Designing a minibinder against a manganese transport regulator

The binder covers a surface of the Eubacteriales manganese transport regulator made of helices and adjoining loops, where hydrophobic side chains lie among small polar ones. Every structure and outcome described here is computed, and none comes from a measurement.

Target sequence: MEKLTIAMQNYLETIYEIAVNNNDEHSGVRLSDIAAKLNVSKASVNNAISVLVNAGYVKSEKYQDVFLTENGIETAKLLTSRHEVIKKLFTDVLGVDDETANEDACAIEHVISREAIQKIKDFLDKHKN

Starting minibinder, 94 residues: MSKIKIESEKDLEELIERVGKGFDEEEKERVKEVIRQLLERGVKVKLDVEEDEVVFTVNGYEQKMDAEDLLFMVETYKKTGNIEYVIEYFFPGQ

A model of the two together, with the target as the first chain:
């Protein structure tokens, strides 16, 4: 994550979400599906894929889909895990509506500390009953 | 007869007349503001009058945007308040 901007982390997480929706985190992802999901051009997606390939998070096959590397999967899972923890705190404890909680979780997951995430997880586990 | 450099408020108004015909007044103002912010950051902007598209040049690399692309960029800026994020999101690797 330290090697990627927040924007590129969002691209990576989106690729992961599409892969899982296709079957699992090892599934190929089409550039057109990324472009549609992020509301960007295919040119923007191509450039982002180049950044992610150079950083070691994805691989792109000639005439083929984009695939996550093991580092890409690990990083995307971490972001997704943070998102779910933050969203749960906001909806279940703080009473924030689902849409707002989702938007806030998307923004916070990129900047929140590992310590804070762990503290939130601990709090949620204690208050489940 | 190809591309008009966008440098002034007059140029922005012509851009809106060509690419932004379907925009409401708020959208027009937000598109102009995002373009002003990009110009301040050294992004070069041209209007392609034959295609009714905007050409952005970031560090020497060109990318074209139509009306729909512009509105997505405006929405991203509205949500984040962060022009550097917008640049990375729409012009990655530049």
């Amino acid at each position: 994550m330290e090697k990627l901007t927040i924007a590129m982390q969002n691209y990576l997480e989106t690729i992961y979400e599409i892969a899982v929706n296709n079957n699992d985190e090892h599934s190929g992802v089409r550039l057109s599906d990324i472009a549609a999901k992020l509301n960007v051009s295919k040119a923007s997606v191509n450039n982002a894929i180049s950044v992610l390939v150079n950083a070691g998070y994805v691989k792109s096959e000639k005439y083929q889909d984009v695939f996550l590397t093991e580092n890409g999967i690990e990083t995307a899972k971490l972001l997704t895990s943070r998102h779910e923890v933050i969203k749960k705190l906001f909806t279940d404890v703080l009473g924030v509506d689902d849409e707002t909680a989702n938007e806030d979780a998307c923004a916070i997951e990129h900047v929140i500390s590992r310590e804070a995430i762990q503290k939130i997880k601990d709090f949620l586990d204690k208050h489940k009953n | 007869m190809s591309k008009i450099k966008i440098e002034s408020e007059k140029d922005l108004e012509e851009l809106i007349e060509r690419v932004g015909k379907g925009f409401d007044e708020e959208e027009k103002e937000r598109v102009k503001e995002v373009i002003r912010q990009l110009l301040e950051r050294g992004v070069k902007v041209k209007l392609d009058v034959e295609e009714d598209e905007v050409v952005f040049t970031v560090n020497g690399y060109e990318q074209k945007m139509d009306a729909e692309d512009l509105l997505f960029m405006v929405e991203t800026y509205k949500k984040t308040g962060n022009i550097e994020y917008v640049i990375e999101y729409f012009f990655p690797g530049q």

On the target, one part of this surface runs from Thr5 to Tyr11 and the other from Leu38 to Val51. The binder meets it with Gln63 on its fourth strand, Phe72 on its third helix, Tyr85, Glu88, Tyr89 and Phe90 on its fourth helix, and Pro92 in the following loop. All substitutions are in the binder. Each mutant is made from, and compared with, the baseline, meaning the best design up to that point.

Would p.Phe72Tyr + p.Tyr89Leu likely compromise the binder's hold on the target?

Prediction: Yes, likely severely. In the baseline, Phe72 touches target Asn39, while Tyr89 lies against target Ala7, Tyr11, Leu38 and Val40 and hydrogen-bonds to the Leu38 backbone. Leucine lacks the reach and the hydroxyl of tyrosine, but the mutant cannot be placed reliably on the target, and this pair alone does not show which substitution is responsible.

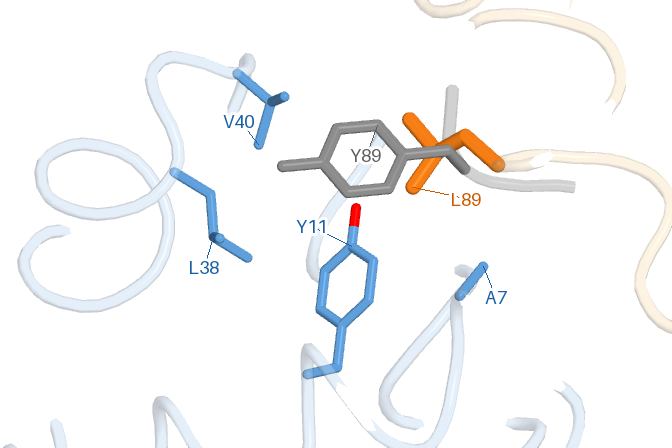
The p.Tyr89Leu substitution, with the old side chain gray, the new one orange, and target Ala7, Tyr11, Leu38 and Val40 blue. Only one of the repeated predictions is pictured each time, with dashes for its possible hydrogen bonds; the text counts only contacts that most of the models share.

How would p.Gln63His change the binder's engagement with the target?

Prediction: It is expected to weaken engagement greatly. Gln63 reaches from the fourth strand to hydrogen-bond with target Ser44. The mutant has no dependable bound arrangement to inspect, though a rigid imidazole may be unable to put a polar atom where the flexible amide does.

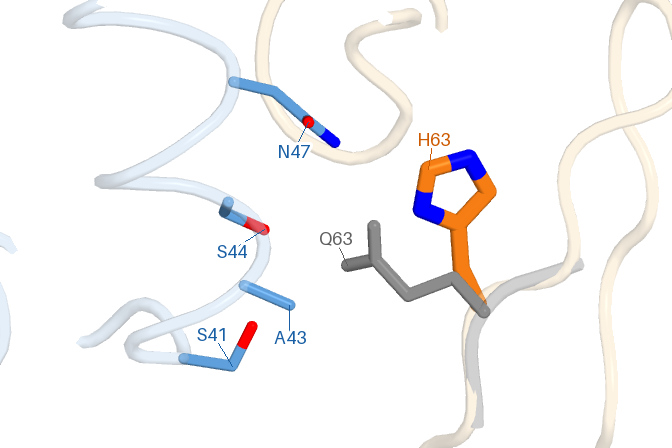
The p.Gln63His mutant laid onto the earlier design's pose, near target Ser41, Ala43, Ser44 and Asn47.

Does p.Pro92Tyr compromise binding relative to the baseline?

Prediction: Yes, modelled binding suffers badly. The compact ring of Pro92 nestles against target Met8, Ser44, Asn47 and Ala48. With tyrosine, the binder's placement becomes uncertain. The larger ring may not fit, and the loop may need the backbone restraint that proline supplies.

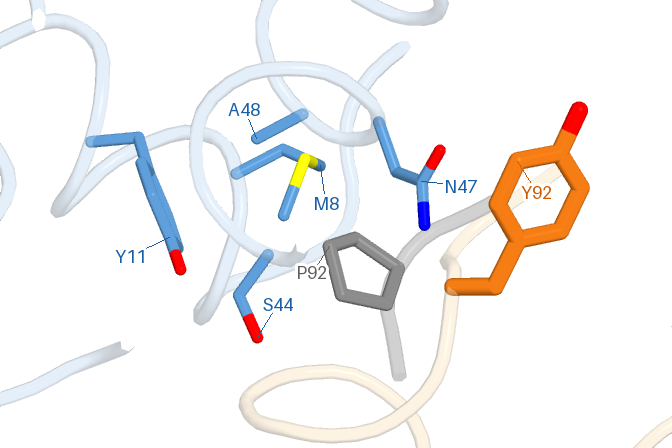
The p.Pro92Tyr mutant superimposed on the earlier design's pose, with target Met8, Tyr11, Ser44, Asn47 and Ala48.

Is the p.Phe72Tyr + p.Tyr89Met mutant a poorer binder than the baseline?

Prediction: No, it is computed to bind better, and both substitutions are carried forward. Tyr72 touches target Val40 as well as Asn39, and binder Asp69 now meets target Ser41. Met89 keeps the contacts with target Ala7, Tyr11 and Leu38 and its own backbone hydrogen bond to Tyr11, while giving up Val40 and the bond to Leu38.

This mutant differs from the first only at position 89, so methionine is favored over leucine there, perhaps because an unbranched chain adapts to the surface. The gain over the starting design belongs to the pair.

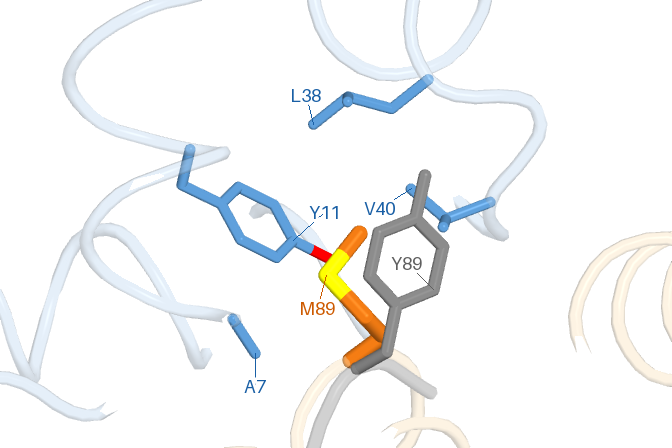
The p.Tyr89Met substitution among target Ala7, Tyr11, Leu38 and Val40.

What happens to binding in the p.Glu88His mutant?

Prediction: It likely falls sharply. Both side chains rest against Thr5, in a target loop, so the contacts do not explain the drop. Losing a negative charge from the binder's fourth helix is one possible cause.

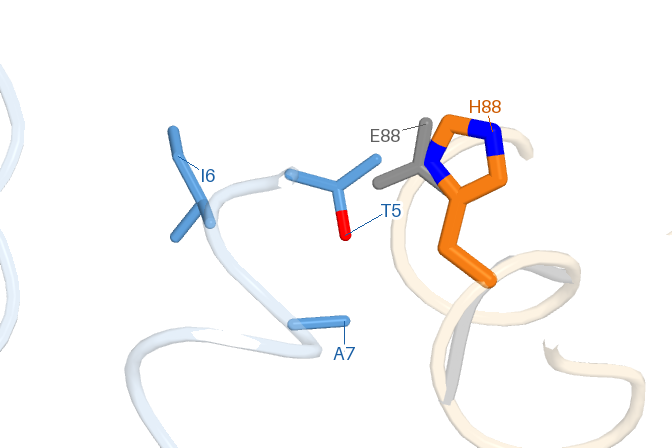
The p.Glu88His substitution beside target Thr5, Ile6 and Ala7.

Is the p.Phe90Leu mutant predicted to be the better binder here?

Prediction: No, it is predicted to be far worse. Leu90 retains the backbone hydrogen bond to target Ser44 but loses phenylalanine's contact with target Val40. Binder Gln63 also parts from target Ala43 and Asn47, and binder Asp69 from target Ser41. New contacts from binder Lys79, Glu88 and Pro92, to target Glu103, Ala7 and Tyr11 respectively, suggest an interface that shifts without making up the loss.

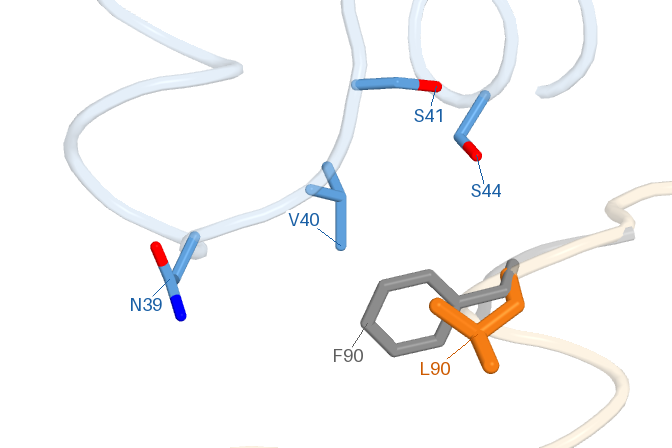
The p.Phe90Leu substitution with target Asn39, Val40, Ser41 and Ser44.

Would p.Pro92Ile likely loosen the binder's hold on the target?

Prediction: Yes, probably by a wide margin. Isoleucine is hydrophobic and smaller than tyrosine, yet it too leaves the complex without a trustworthy arrangement. Proline's fit between target Met8 and the helix bearing Ser44 therefore seems to depend on its particular shape or rigidity.

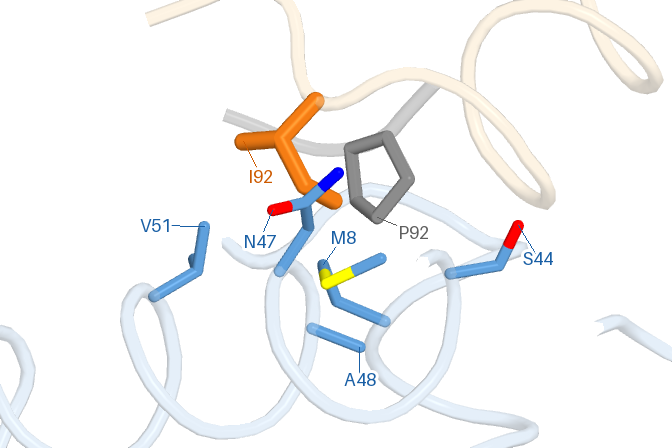
The p.Pro92Ile substitution near target Met8, Ser44, Asn47, Ala48 and Val51.

How would p.Tyr72Asn change the binder's engagement with the target?

Prediction: It strengthens modelled engagement, and Asn72 joins the baseline. Tyr72 touches target Asn39 and Val40, whereas asparagine touches only Asn39. A small amide may suit this polar loop residue better than a bulky ring does, although no new hydrogen bond appears to account for the gain.

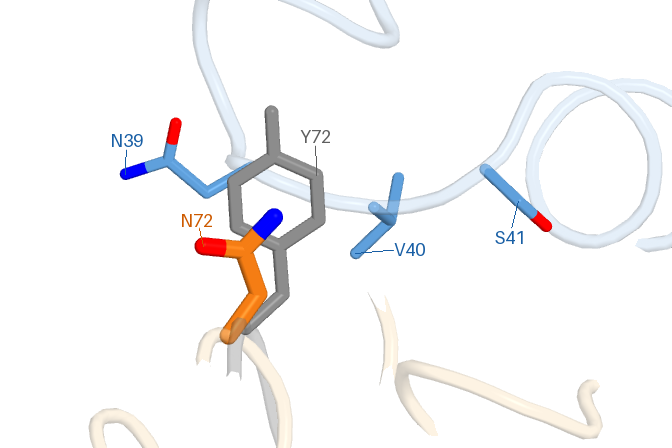
The p.Tyr72Asn substitution beside target Asn39, Val40 and Ser41.

Does p.Phe90Met compromise binding relative to the baseline?

Prediction: Yes, the expected loss is large. Like leucine, methionine preserves the backbone bond to target Ser44 and loses target Val40. Again binder Gln63 leaves target Ala43, and binder Pro92 picks up target Tyr11. Hydrophobic character alone appears insufficient at position 90.

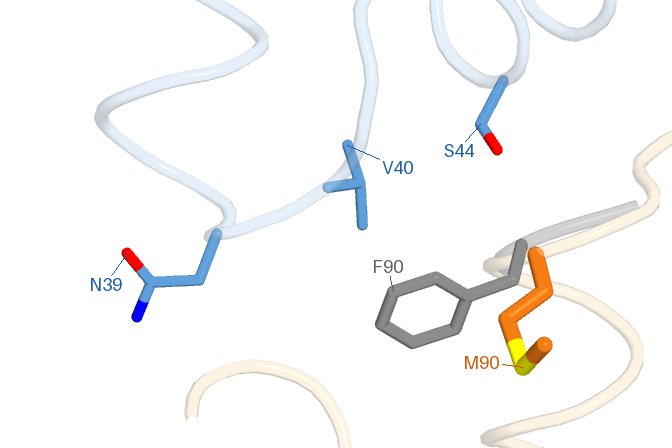
The p.Phe90Met substitution with target Asn39, Val40 and Ser44.

Is the p.Gln63Leu mutant a poorer binder than the baseline?

Prediction: Yes, it is computed to be poorer. In this baseline, Gln63 hydrogen-bonds to target Ser41 and Ser44 and leans on Ala43. Leucine keeps the Ala43 contact but has no polar group to offer the serines, which probably explains the decline.

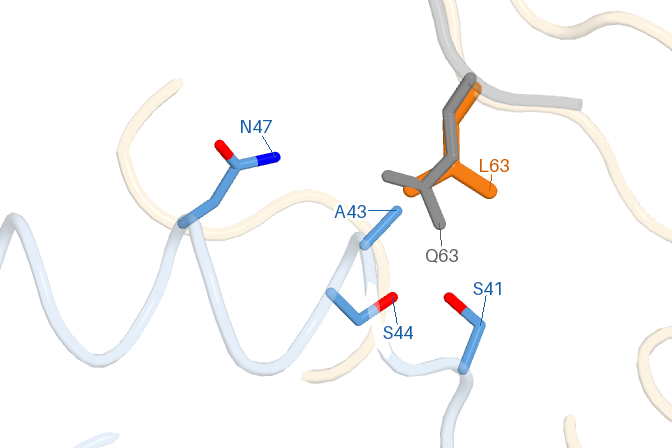
The p.Gln63Leu substitution near target Ser41, Ala43, Ser44 and Asn47.

What happens to binding in the p.Tyr85Ile mutant?

Prediction: It likely goes down. Tyr85 covers Ile6 and Ala7 on a target helix and hydrogen-bonds to target Asn10. The shorter, nonpolar isoleucine reaches only Ile6. A new hydrogen bond from binder Tyr61 to target Asn47 apparently does not compensate.

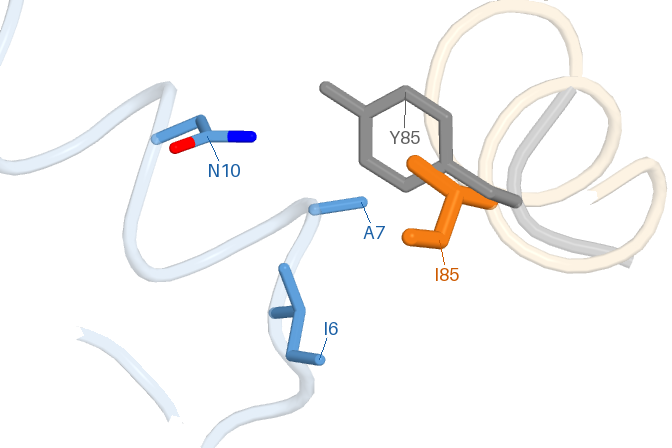
The p.Tyr85Ile substitution facing target Ile6, Ala7 and Asn10.

Is the p.Phe90Gly mutant predicted to be the better binder here?

Prediction: No, it is predicted to be worse. Removing the side chain removes its contact with target Val40, while the backbone bond to target Ser44 survives. Binder Met89 now touches Val40, which may be why the setback is milder than with leucine or methionine at position 90.

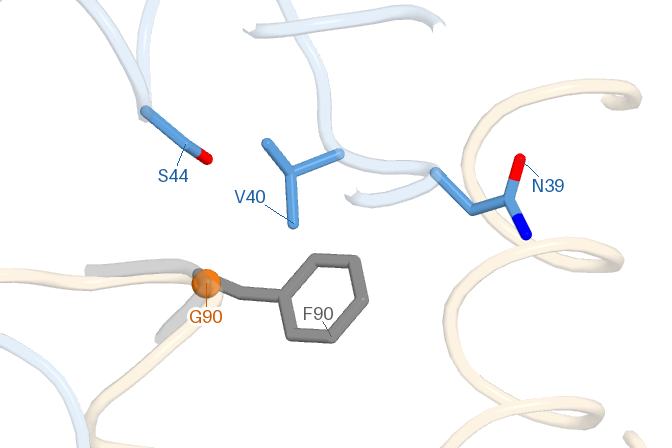
The p.Phe90Gly substitution beside target Asn39, Val40 and Ser44.

Would p.Tyr85Val + p.Phe90Thr likely compromise the binder's hold on the target?

Prediction: Yes, likely to a great extent. Val85 keeps target Ile6 but loses Ala7 and the bond to Asn10, and Thr90 keeps the backbone bond to target Ser44 but loses Val40. Binder Gln63 also leaves target Ala43. In exchange, binder Glu88 hydrogen-bonds to target Thr5, and binder Met89 and Pro92 reach target Asn10 and Tyr11 respectively. Losing each ring plausibly contributes, but their shares cannot be separated.

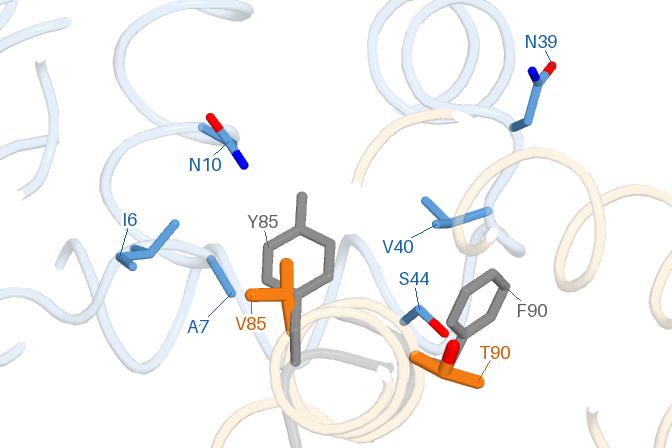
The p.Tyr85Val + p.Phe90Thr pair with target Ile6, Ala7, Asn10, Asn39, Val40 and Ser44.

How would p.Phe90His change the binder's engagement with the target?

Prediction: It is expected to strengthen engagement, and His90 enters the baseline. Histidine preserves both the contact with target Val40 and the backbone bond to target Ser44. Of the residues tried here, only the two with flat aromatic rings touch Val40, suggesting that shape matters. The unchanged contacts do not explain histidine's advantage, though its polarity may suit a site near target Asn39 and Ser44.

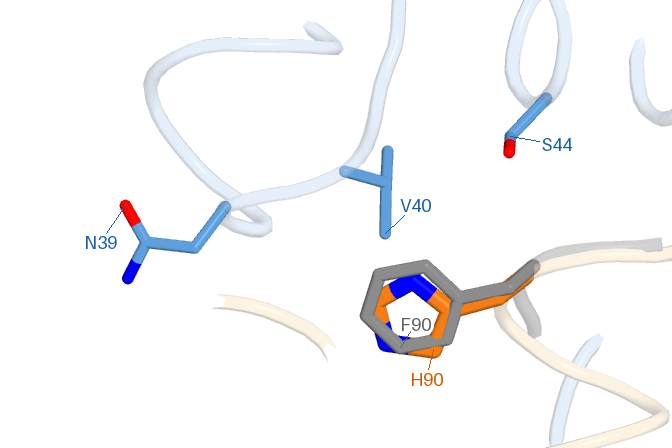
The p.Phe90His substitution near target Asn39, Val40 and Ser44.

Does p.Glu88Val compromise binding relative to the baseline?

Prediction: Yes, computed binding weakens. Valine keeps target Thr5 and adds Ala7, and binder Met89 gains target Val40, so lost contact is not the explanation. Glutamate's charge may be useful near the start of the target helix, where an acidic group is generally favorable.

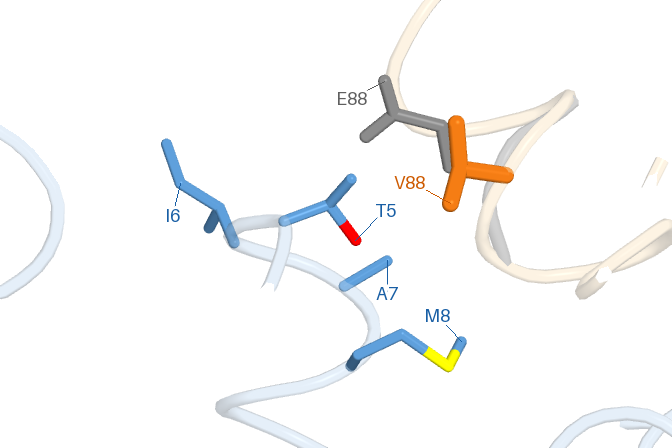
The p.Glu88Val substitution beside target Thr5, Ile6, Ala7 and Met8.

Is the p.Glu88Phe mutant a poorer binder than the baseline?

Prediction: Yes, it is modelled as much poorer. Phenylalanine gives up glutamate's contact with target Thr5 and only grazes Ala7 and Met8. Taken with histidine and valine, this suggests that the position prefers a flexible, charged side chain and tolerates rings especially poorly.

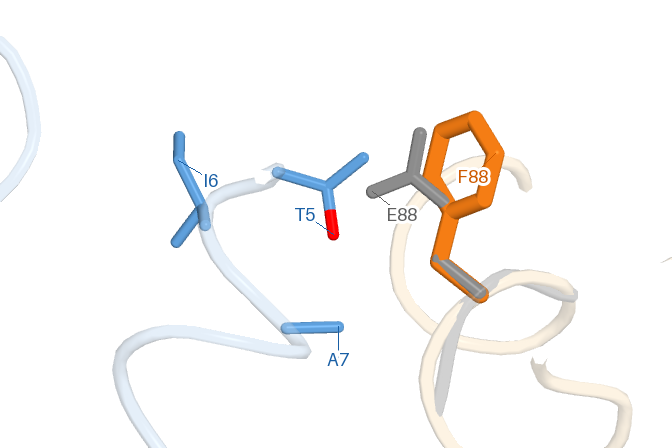
The p.Glu88Phe substitution with target Thr5, Ile6 and Ala7.

What happens to binding in the p.Met65Ser mutant?

Prediction: It likely stays about the same, and the baseline keeps Met65. Neither side chain at this fourth-strand position makes lasting contact with the target, which may be why a marked change in size and polarity matters so little.

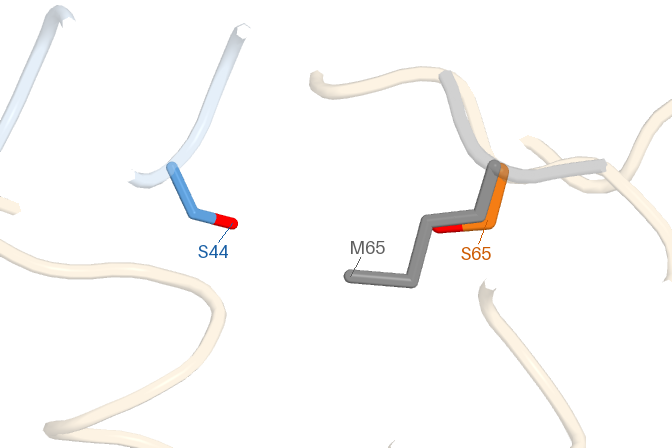
The p.Met65Ser substitution shown with target Ser44.

The best design overall carries p.Phe72Asn + p.Tyr89Met + p.Phe90His, with position 72 reached by way of tyrosine. It is predicted to bind far better than the starting design, and its interface is modelled with confidence.

Final sequence: MSKIKIESEKDLEELIERVGKGFDEEEKERVKEVIRQLLERGVKVKLDVEEDEVVFTVNGYEQKMDAEDLLNMVETYKKTGNIEYVIEMHFPGQ

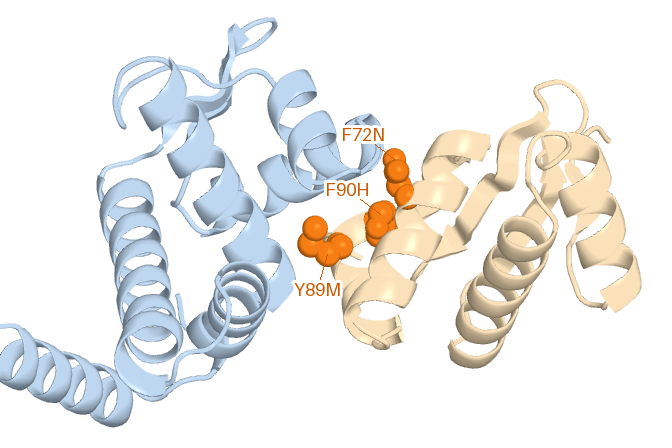
The whole final complex, with the target pale blue, the binder pale orange, and side chains that differ from the start as orange spheres.

For this target, the predictions favor an interface carried by the binder's fourth helix and the loop after it. Position 85 does best with tyrosine, offering a ring for target Ile6 and Ala7 and a hydroxyl for Asn10. Position 88 prefers glutamate beside target Thr5, and position 89 suits a flexible methionine against target Ala7, Tyr11 and Leu38. Position 90 calls for a flat ring on target Val40, with histidine ahead of phenylalanine, and position 92 for proline against target Met8, Ser44, Asn47 and Ala48. Two binder amides complete the interface: Gln63, bonding to target Ser41 and Ser44, and Asn72, resting on target Asn39.

The predictions argue against replacing binder Gln63 or Pro92, putting a short branched residue at 85, placing a ring or valine at 88, choosing leucine over methionine at 89, or removing the ring at 90. Across these mutants, they favor matching the target's local shape and polarity over simply adding hydrophobic contact.